# Designing a nanobody against urease subunit gamma

A glutamate stands out on one helix of the target, urease subunit gamma: its negative charge lies beside a run of hydrophobic side chains, and the nanobody binder meets it with CDR1, CDR2 and framework residues.

Target: MQLTPREVEKLMIYTLSDVAFKRKARGLKLNYPEAVSIITETAMEGARDGKSVEDVMKEASKVLTKDDVMDGVADLIPNVQVEAIFTDGSRLVTVHDPIK

Starting binder: EVQLVESGGGVVQPGRSLRLSCAASGFPLIFYLNHWVRQAPGKGLEWIGNILAGFVKSYNPSLKSLVTISRDDSTNTLYLQMNSLRAEDTAIYYCAREGLLGGEALGFDYWGKGTLVTVSS

Structure prediction before any mutation:
């Protein structure tokens, strides 16, 4: 199996996000990388689904609340910038203050 | 052994640009969340930003227009590009890594020794 470096990074993010979702389902508070990975995965999947940049930004900003993360994590993520693949090309999605 | 070594610091005039490097050994950067942090004289630590993947980054909003973080996986080197430097950007600049799967606490597990950037006329 030969994957490009970009494909390897995507699989890493999906794997981390899957671990984070399983931890969240068990009632664990998420740490910083776990929270970022879920926000990122939500944006990547929204783009793949053919949603607009605006809809992806909105959805990615709603996937986690402060109750889902460890104390202080929300304040440590002022934004997440994701270059995601949309149906008409790559777009930079900036999710501002993604955890409320 | 895990090591992070910053370089590229020095004296630079205001308004100029500077690129800092962080050479990582003992681990591949691609499997970690990598941060840049700085400390101005007599001040606390200020987070600059991080890179999770080449296509996933986060920045301190007050610095976002002035800095860019990138990574070269072939040399296992993290970069910080700084533009329009000001005297207040004088600081020791550090790179740090954060584990993706084992982090039960917030924070970095390894830091470099830093590289000094002095912005003066």

That glutamate is target E9. Numbering runs sequentially along each chain and follows no antibody scheme. All structures and binding outcomes here are computed, not measured. Each candidate is compared with the baseline, the best design so far.

## F55R and K57Q

Q: In CDR2, binder F55 lies against target R6, E9, K10, I13, M44 and E83. The backbones of binder F55 and K57 pair with target E83 and Q81, respectively. Do F55R and K57Q improve predicted binding, or are they a liability?

A: They are a large liability, leaving no reliable pose. Arginine may be repelled by target R6 and K10, though either substitution could be responsible.

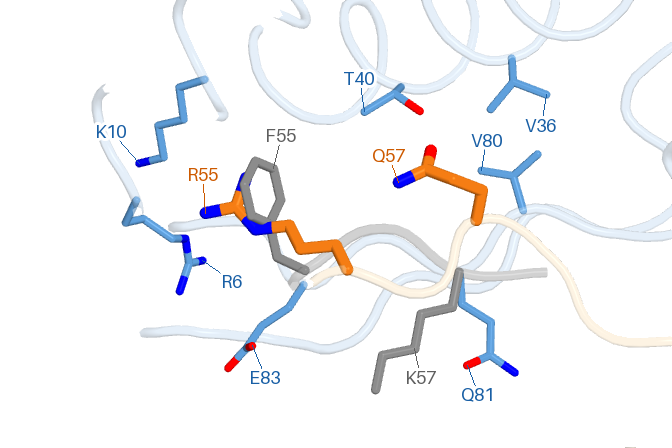
F55R and K57Q overlaid on the earlier pose near target R6, K10, Q81 and E83, with old side chains gray, new ones orange and target residues blue. Dashes in these pictures mark polar contacts in a single prediction; the text goes by what most predictions agree on, which may be fewer bonds.

## F55K and E104W

Q: F55K replaces the same binder ring, while E104W replaces a CDR3 glutamate that grazes target M70. Is this candidate expected to keep, gain or lose binding?

A: It is likely to lose a great deal, and its placement is uncertain. Lysine probably cannot reproduce the ring's broad packing, but the tryptophan may also contribute.

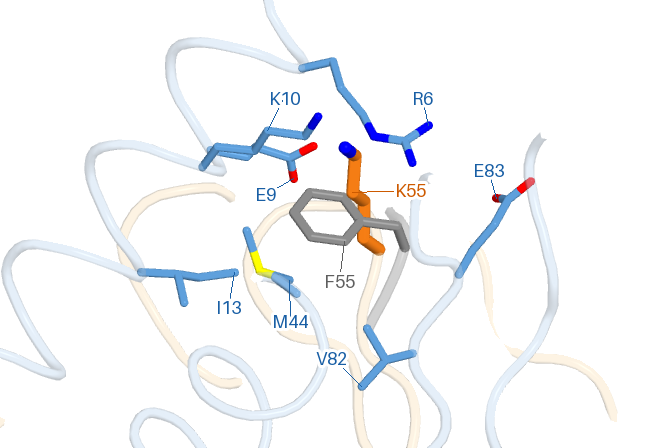
F55K overlaid on the earlier pose among target R6, E9, K10, I13 and M44.

## G54S

Q: Binder G54, in CDR2, hydrogen-bonds to target E9 through its backbone. Is predicted binding lower or higher after G54S?

A: Much lower. No dependable pose emerges, so contacts cannot explain why this small addition suits the starting sequence so poorly.

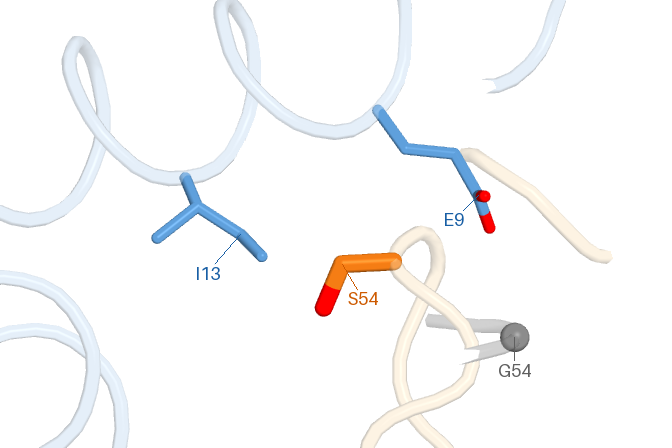
G54S overlaid on the earlier pose beside target E9 and I13.

## A53E

Q: Binder A53, also in CDR2, rests against target E9. In modelled binding, is A53E an improvement or a regression?

A: A severe regression, with no trustworthy pose. A likely cause is the new negative charge next to target E9.

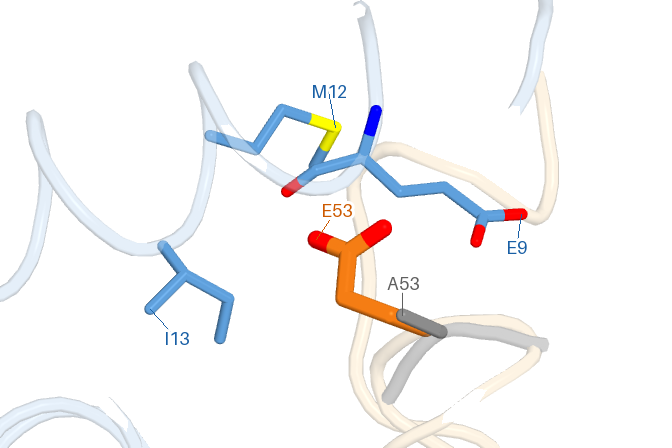
A53E with target E9, M12 and I13.

## F55E and Y59I

Q: F55E removes the binder's ring from beside target E9 and E83. Y59I replaces a CDR2 tyrosine that leans on target Q81 and bonds through its backbone to target N79. How does this candidate rank in predicted binding?

A: Far below the baseline, and without a settled pose. Every charged replacement for binder F55 fares badly, suggesting a need for hydrophobic packing, although none is tested alone.

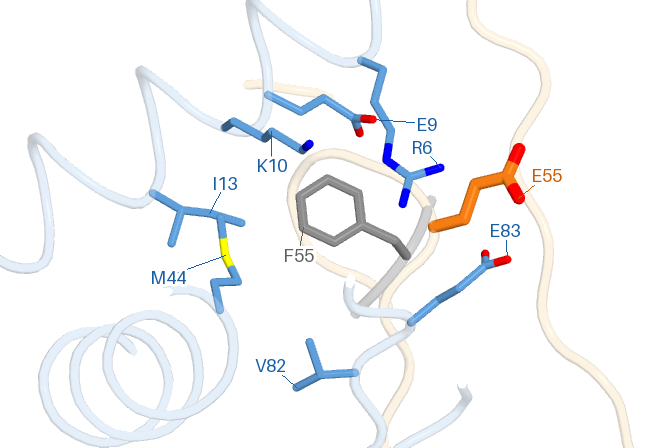
F55E overlaid on the earlier pose among target E9, I13, M44 and E83.

## Y59N

Q: Binder Y59 offers its ring to target Q81 and its backbone to target N79. Does Y59N improve predicted binding, or is it a liability?

A: It improves predicted binding and joins the baseline. Asparagine keeps the backbone bond and adds side-chain hydrogen bonds to target N79 and Q81, whose amides plausibly suit a small polar partner. In CDR3, binder A105 gains a backbone bond with target Y32 and contact with target M70, while binder L106 meets target Y32.

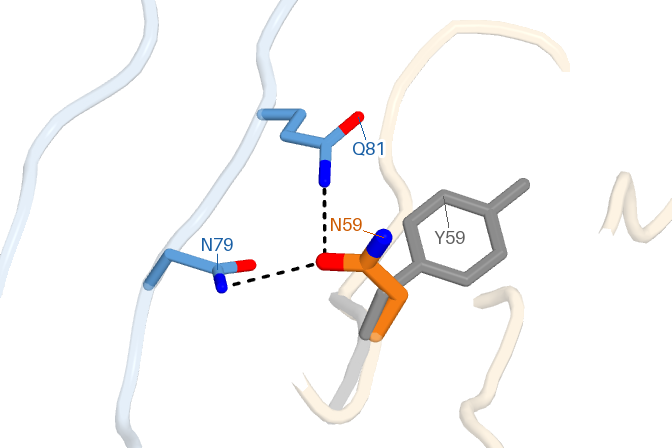
Y59N with target N79 and Q81.

## E98R and E104I

Q: In CDR3, binder E98 sits against target P33, and binder E104 skims target N31 and M70. Is binding expected to hold, rise or fall with E98R and E104I?

A: It is expected to fall sharply. The arginine contacts target Y32, and the isoleucine only brushes target M70. Binder A105 loses its backbone bond with target Y32, perhaps because the long arginine disturbs the loop, though the substitutions cannot be separated.

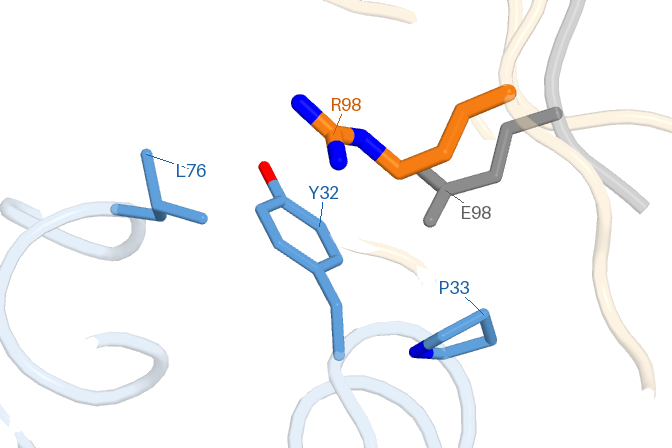
E98R with target Y32, P33 and L76.

## F31L and A105F

Q: Binder F31, in CDR1, touches target V8. Binder A105 bonds to the backbone of target Y32 and nestles against target M70. Is computed binding lower or higher after F31L and A105F?

A: Far lower. The leucine finds no steady contact, while the new phenylalanine loses the backbone bond and hardly reaches target M70. Excess bulk in CDR3, lost packing in CDR1, or both may be responsible.

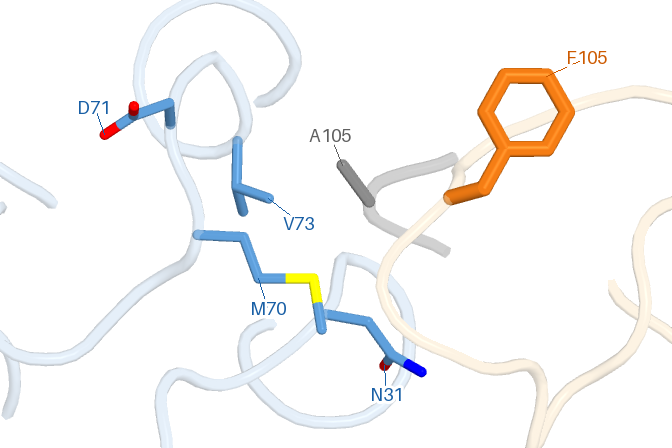
A105F with target N31, M70, D71 and V73.

## N59T and G102L

Q: Binder N59 hydrogen-bonds to target N79 and Q81, and the backbone of binder G102, in CDR3, bonds to target N31. Is N59T with G102L a predicted improvement or regression?

A: A large regression. Threonine keeps the backbone bond and the bond to target Q81, but drops the side-chain bond to target N79. The leucine has no stable contact, and binder A105 lets go of target Y32 and M70. Losses in either loop could account for the result.

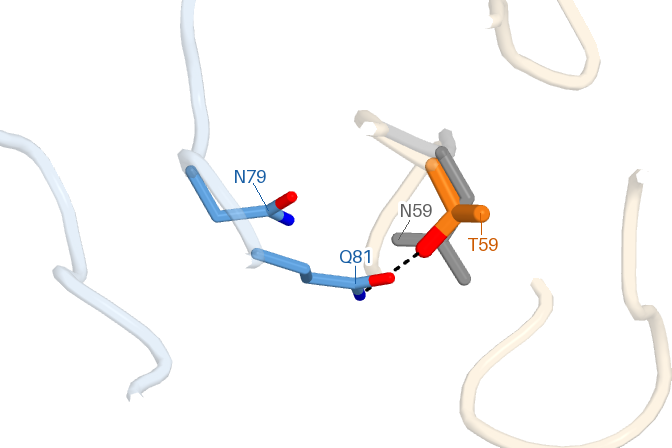
N59T with target N79 and Q81.

## A53V and E98L

Q: Binder A53 contacts target E9, and binder E98 contacts target P33. Where does A53V with E98L rank in predicted binding?

A: Above the baseline, and both substitutions carry forward. Valine reaches target I13 as well as E9, while leucine covers target Y32 and P33. Binder H35 also gains contact with target Y32. Modest hydrophobic side chains appear to suit these nonpolar patches, although neither substitution can be credited alone.

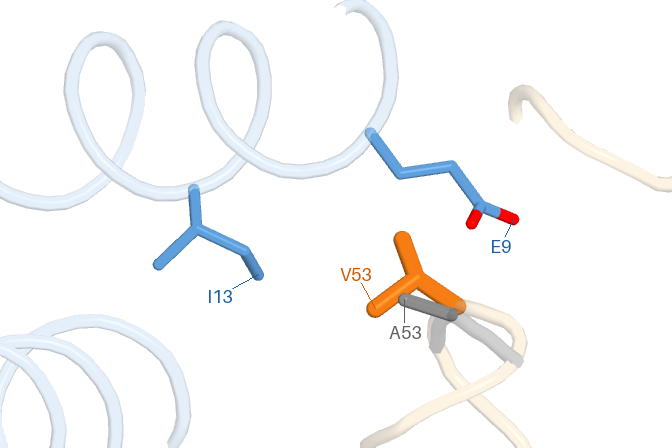
A53V with target E9 and I13.

## E104T

Q: Binder E104 makes only glancing contact with target N31 and M70. Is the E104T candidate expected to keep, gain or lose binding?

A: It is likely to lose heavily. Threonine grazes the same residues, while binder F108 leaves target L76 and binder L100 meets target P33. These shifts do not readily explain so large a drop.

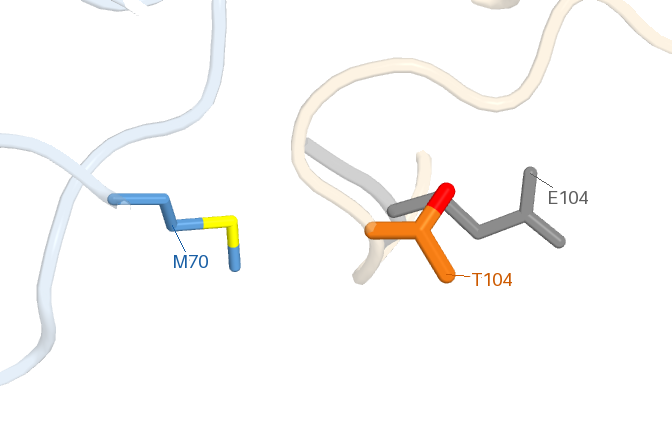
E104T beside target M70.

## N50D and V56L

Q: In CDR2, binder N50 hydrogen-bonds to target Y32, and binder V56 presses on target T40. Is predicted binding lower or higher after N50D and V56L?

A: Much lower, and the binder cannot be placed with confidence. Burying a charge near target Y32 may be costly, or leucine may crowd the space that valine fills.

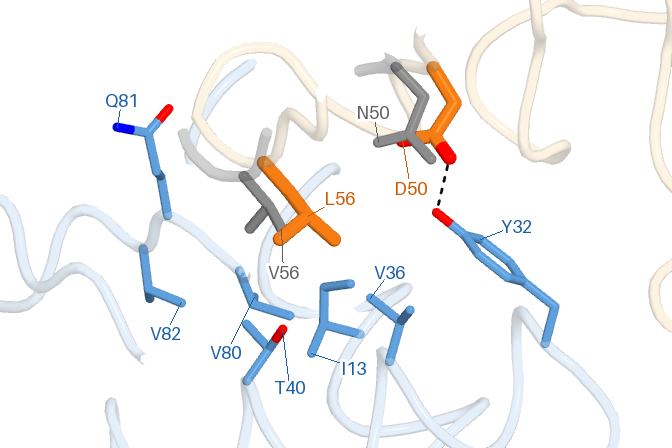
N50D and V56L with target Y32, V36, T40 and V82.

## F31M and N59D

Q: Binder F31 now lies against target M12, while binder N59 bonds to target N79 and Q81. In modelled binding, is F31M with N59D an improvement or a regression?

A: A steep regression. Methionine only skims target M12, and binder H35 and A105 lose interactions with target Y32. Aspartate retains the hydrogen bonds, so its charge or the missing CDR1 ring may be the trouble.

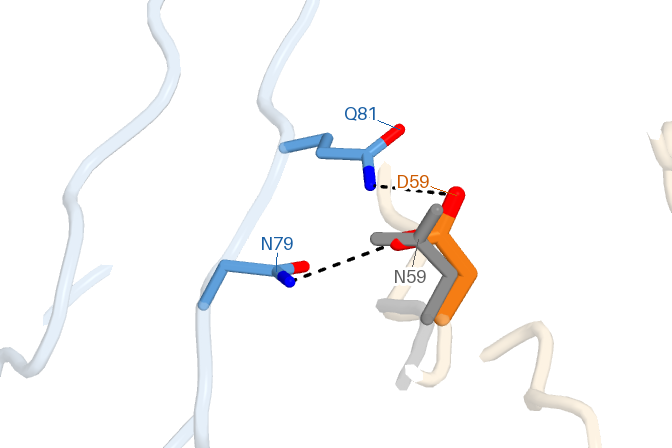
N59D with target N79 and Q81.

## I30M and G54S

Q: Binder I30, in CDR1, rests on target E9, to which the backbone of binder G54 also bonds. How does I30M with G54S rank in predicted binding?

A: Above the baseline, which now takes both substitutions. Methionine settles against target V8, serine adds a side-chain hydrogen bond to target E9, and binder V56 gains contact with target V82. G54S alone fares badly in the starting binder, so context matters. Perhaps I30M or the earlier substitutions let serine fit around target E9.

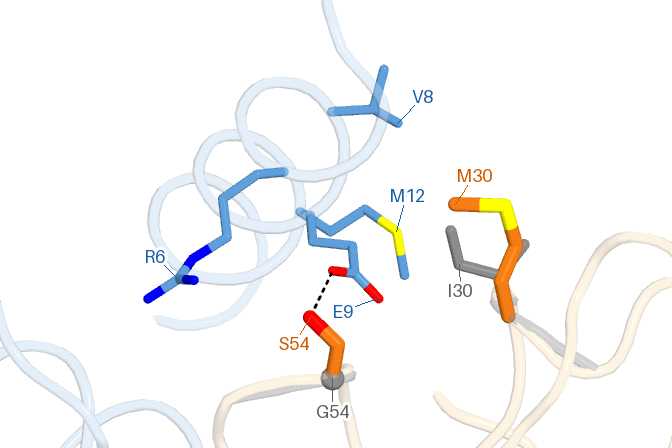
I30M and G54S with target R6, V8, E9 and M12.

## S54Y and G102T

Q: Binder S54 holds target E9 through both backbone and side chain, and binder G102 bonds to target N31. Do S54Y and G102T improve predicted binding, or are they a liability?

A: They are a major liability. The backbone bonds survive, but tyrosine trades serine's side-chain bond for packing against target R6 and E9. Binder L33, H35 and W47 lose contact with target P33, Y32 and L76, respectively, suggesting that added bulk shifts the binder.

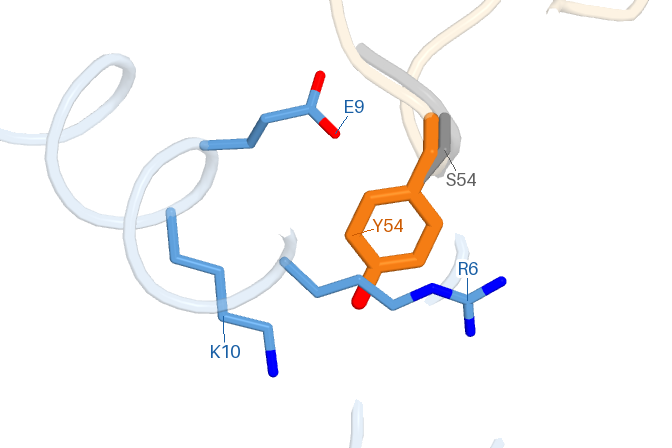
S54Y with target R6, E9 and K10.

## G103W

Q: Binder G103, in CDR3, lightly brushes target N31 and M70. Is the G103W candidate expected to keep, gain or lose binding?

A: A large loss is expected. Tryptophan lies against target N31 and P33, but binder L33, H35 and W47 lose their contacts with target P33, Y32 and L76. The large ring seems to gain local packing at the expense of the wider fit.

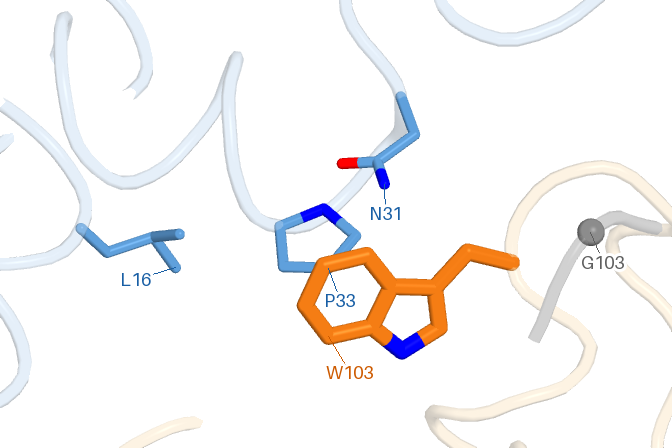
G103W near target L16, N31 and P33, with the old binder overlaid on the new pose.

## V53I and S54K

Q: Binder V53 touches target E9 and I13, and binder S54 hydrogen-bonds to target E9. Is computed binding lower or higher after V53I and S54K?

A: Far lower. Isoleucine keeps valine's contacts. Lysine keeps the backbone bond and lies along target E9, but forms no salt bridge to replace serine's side-chain bond. That loss, or crowding from either larger residue, may explain the drop.

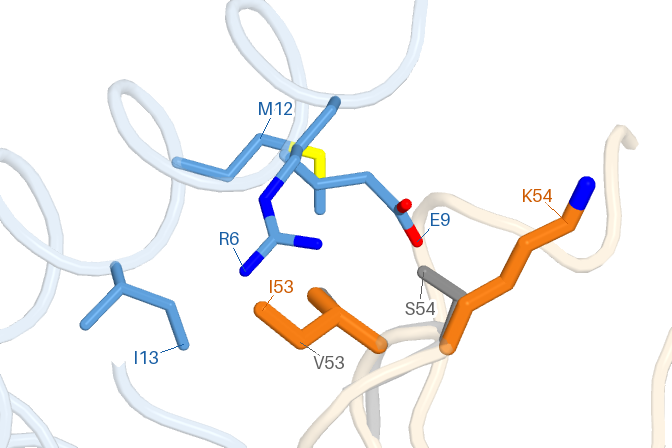
V53I and S54K with target R6, E9, M12 and I13.

## The resulting design

The best design is the I30M and G54S candidate, which also carries A53V, Y59N and E98L. Its predicted binding is far better than the starting binder's, and its interface is modelled with confidence.

Final binder: EVQLVESGGGVVQPGRSLRLSCAASGFPLMFYLNHWVRQAPGKGLEWIGNILVSFVKSNNPSLKSLVTISRDDSTNTLYLQMNSLRAEDTAIYYCARLGLLGGEALGFDYWGKGTLVTVSS

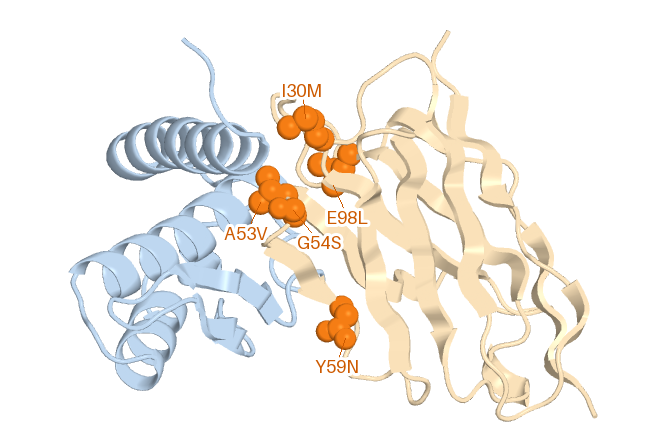
The whole final complex, with the target pale blue, the binder pale orange and side chains that differ from the start as orange spheres.

## What this target wants from a binder

The predictions favor a CDR2 whose backbone runs along the target strand from N79 to E83. Within that loop, they favor an aromatic ring at binder 55 against target R6, E9, K10 and M44, and a neutral amide at binder 59 for target N79 and Q81. Around target E9, which forms a salt bridge with binder R71, the preferred combination is a compact hydrophobic side chain at binder 53, a small hydrogen-bond donor at 54 and methionine at 30.

Target Y32 and P33 form another anchor, where the favored design has hydrophobic binder L33 and L98, a hydrogen bond from binder N50 and a backbone bond from the small binder A105. Binder F31 covers target M12, and binder W47 covers target L76 and P78.

The predictions argue against an acid at binder 53, a large ring at 103 and threonine at 104. Paired substitutions also caution, less directly, against charge at binder 50, 55 or 59, arginine at 98, and bulk at 54, 102 or 105. They favor judging each new contact by the whole interface, since the same substitution can fare differently in another sequence.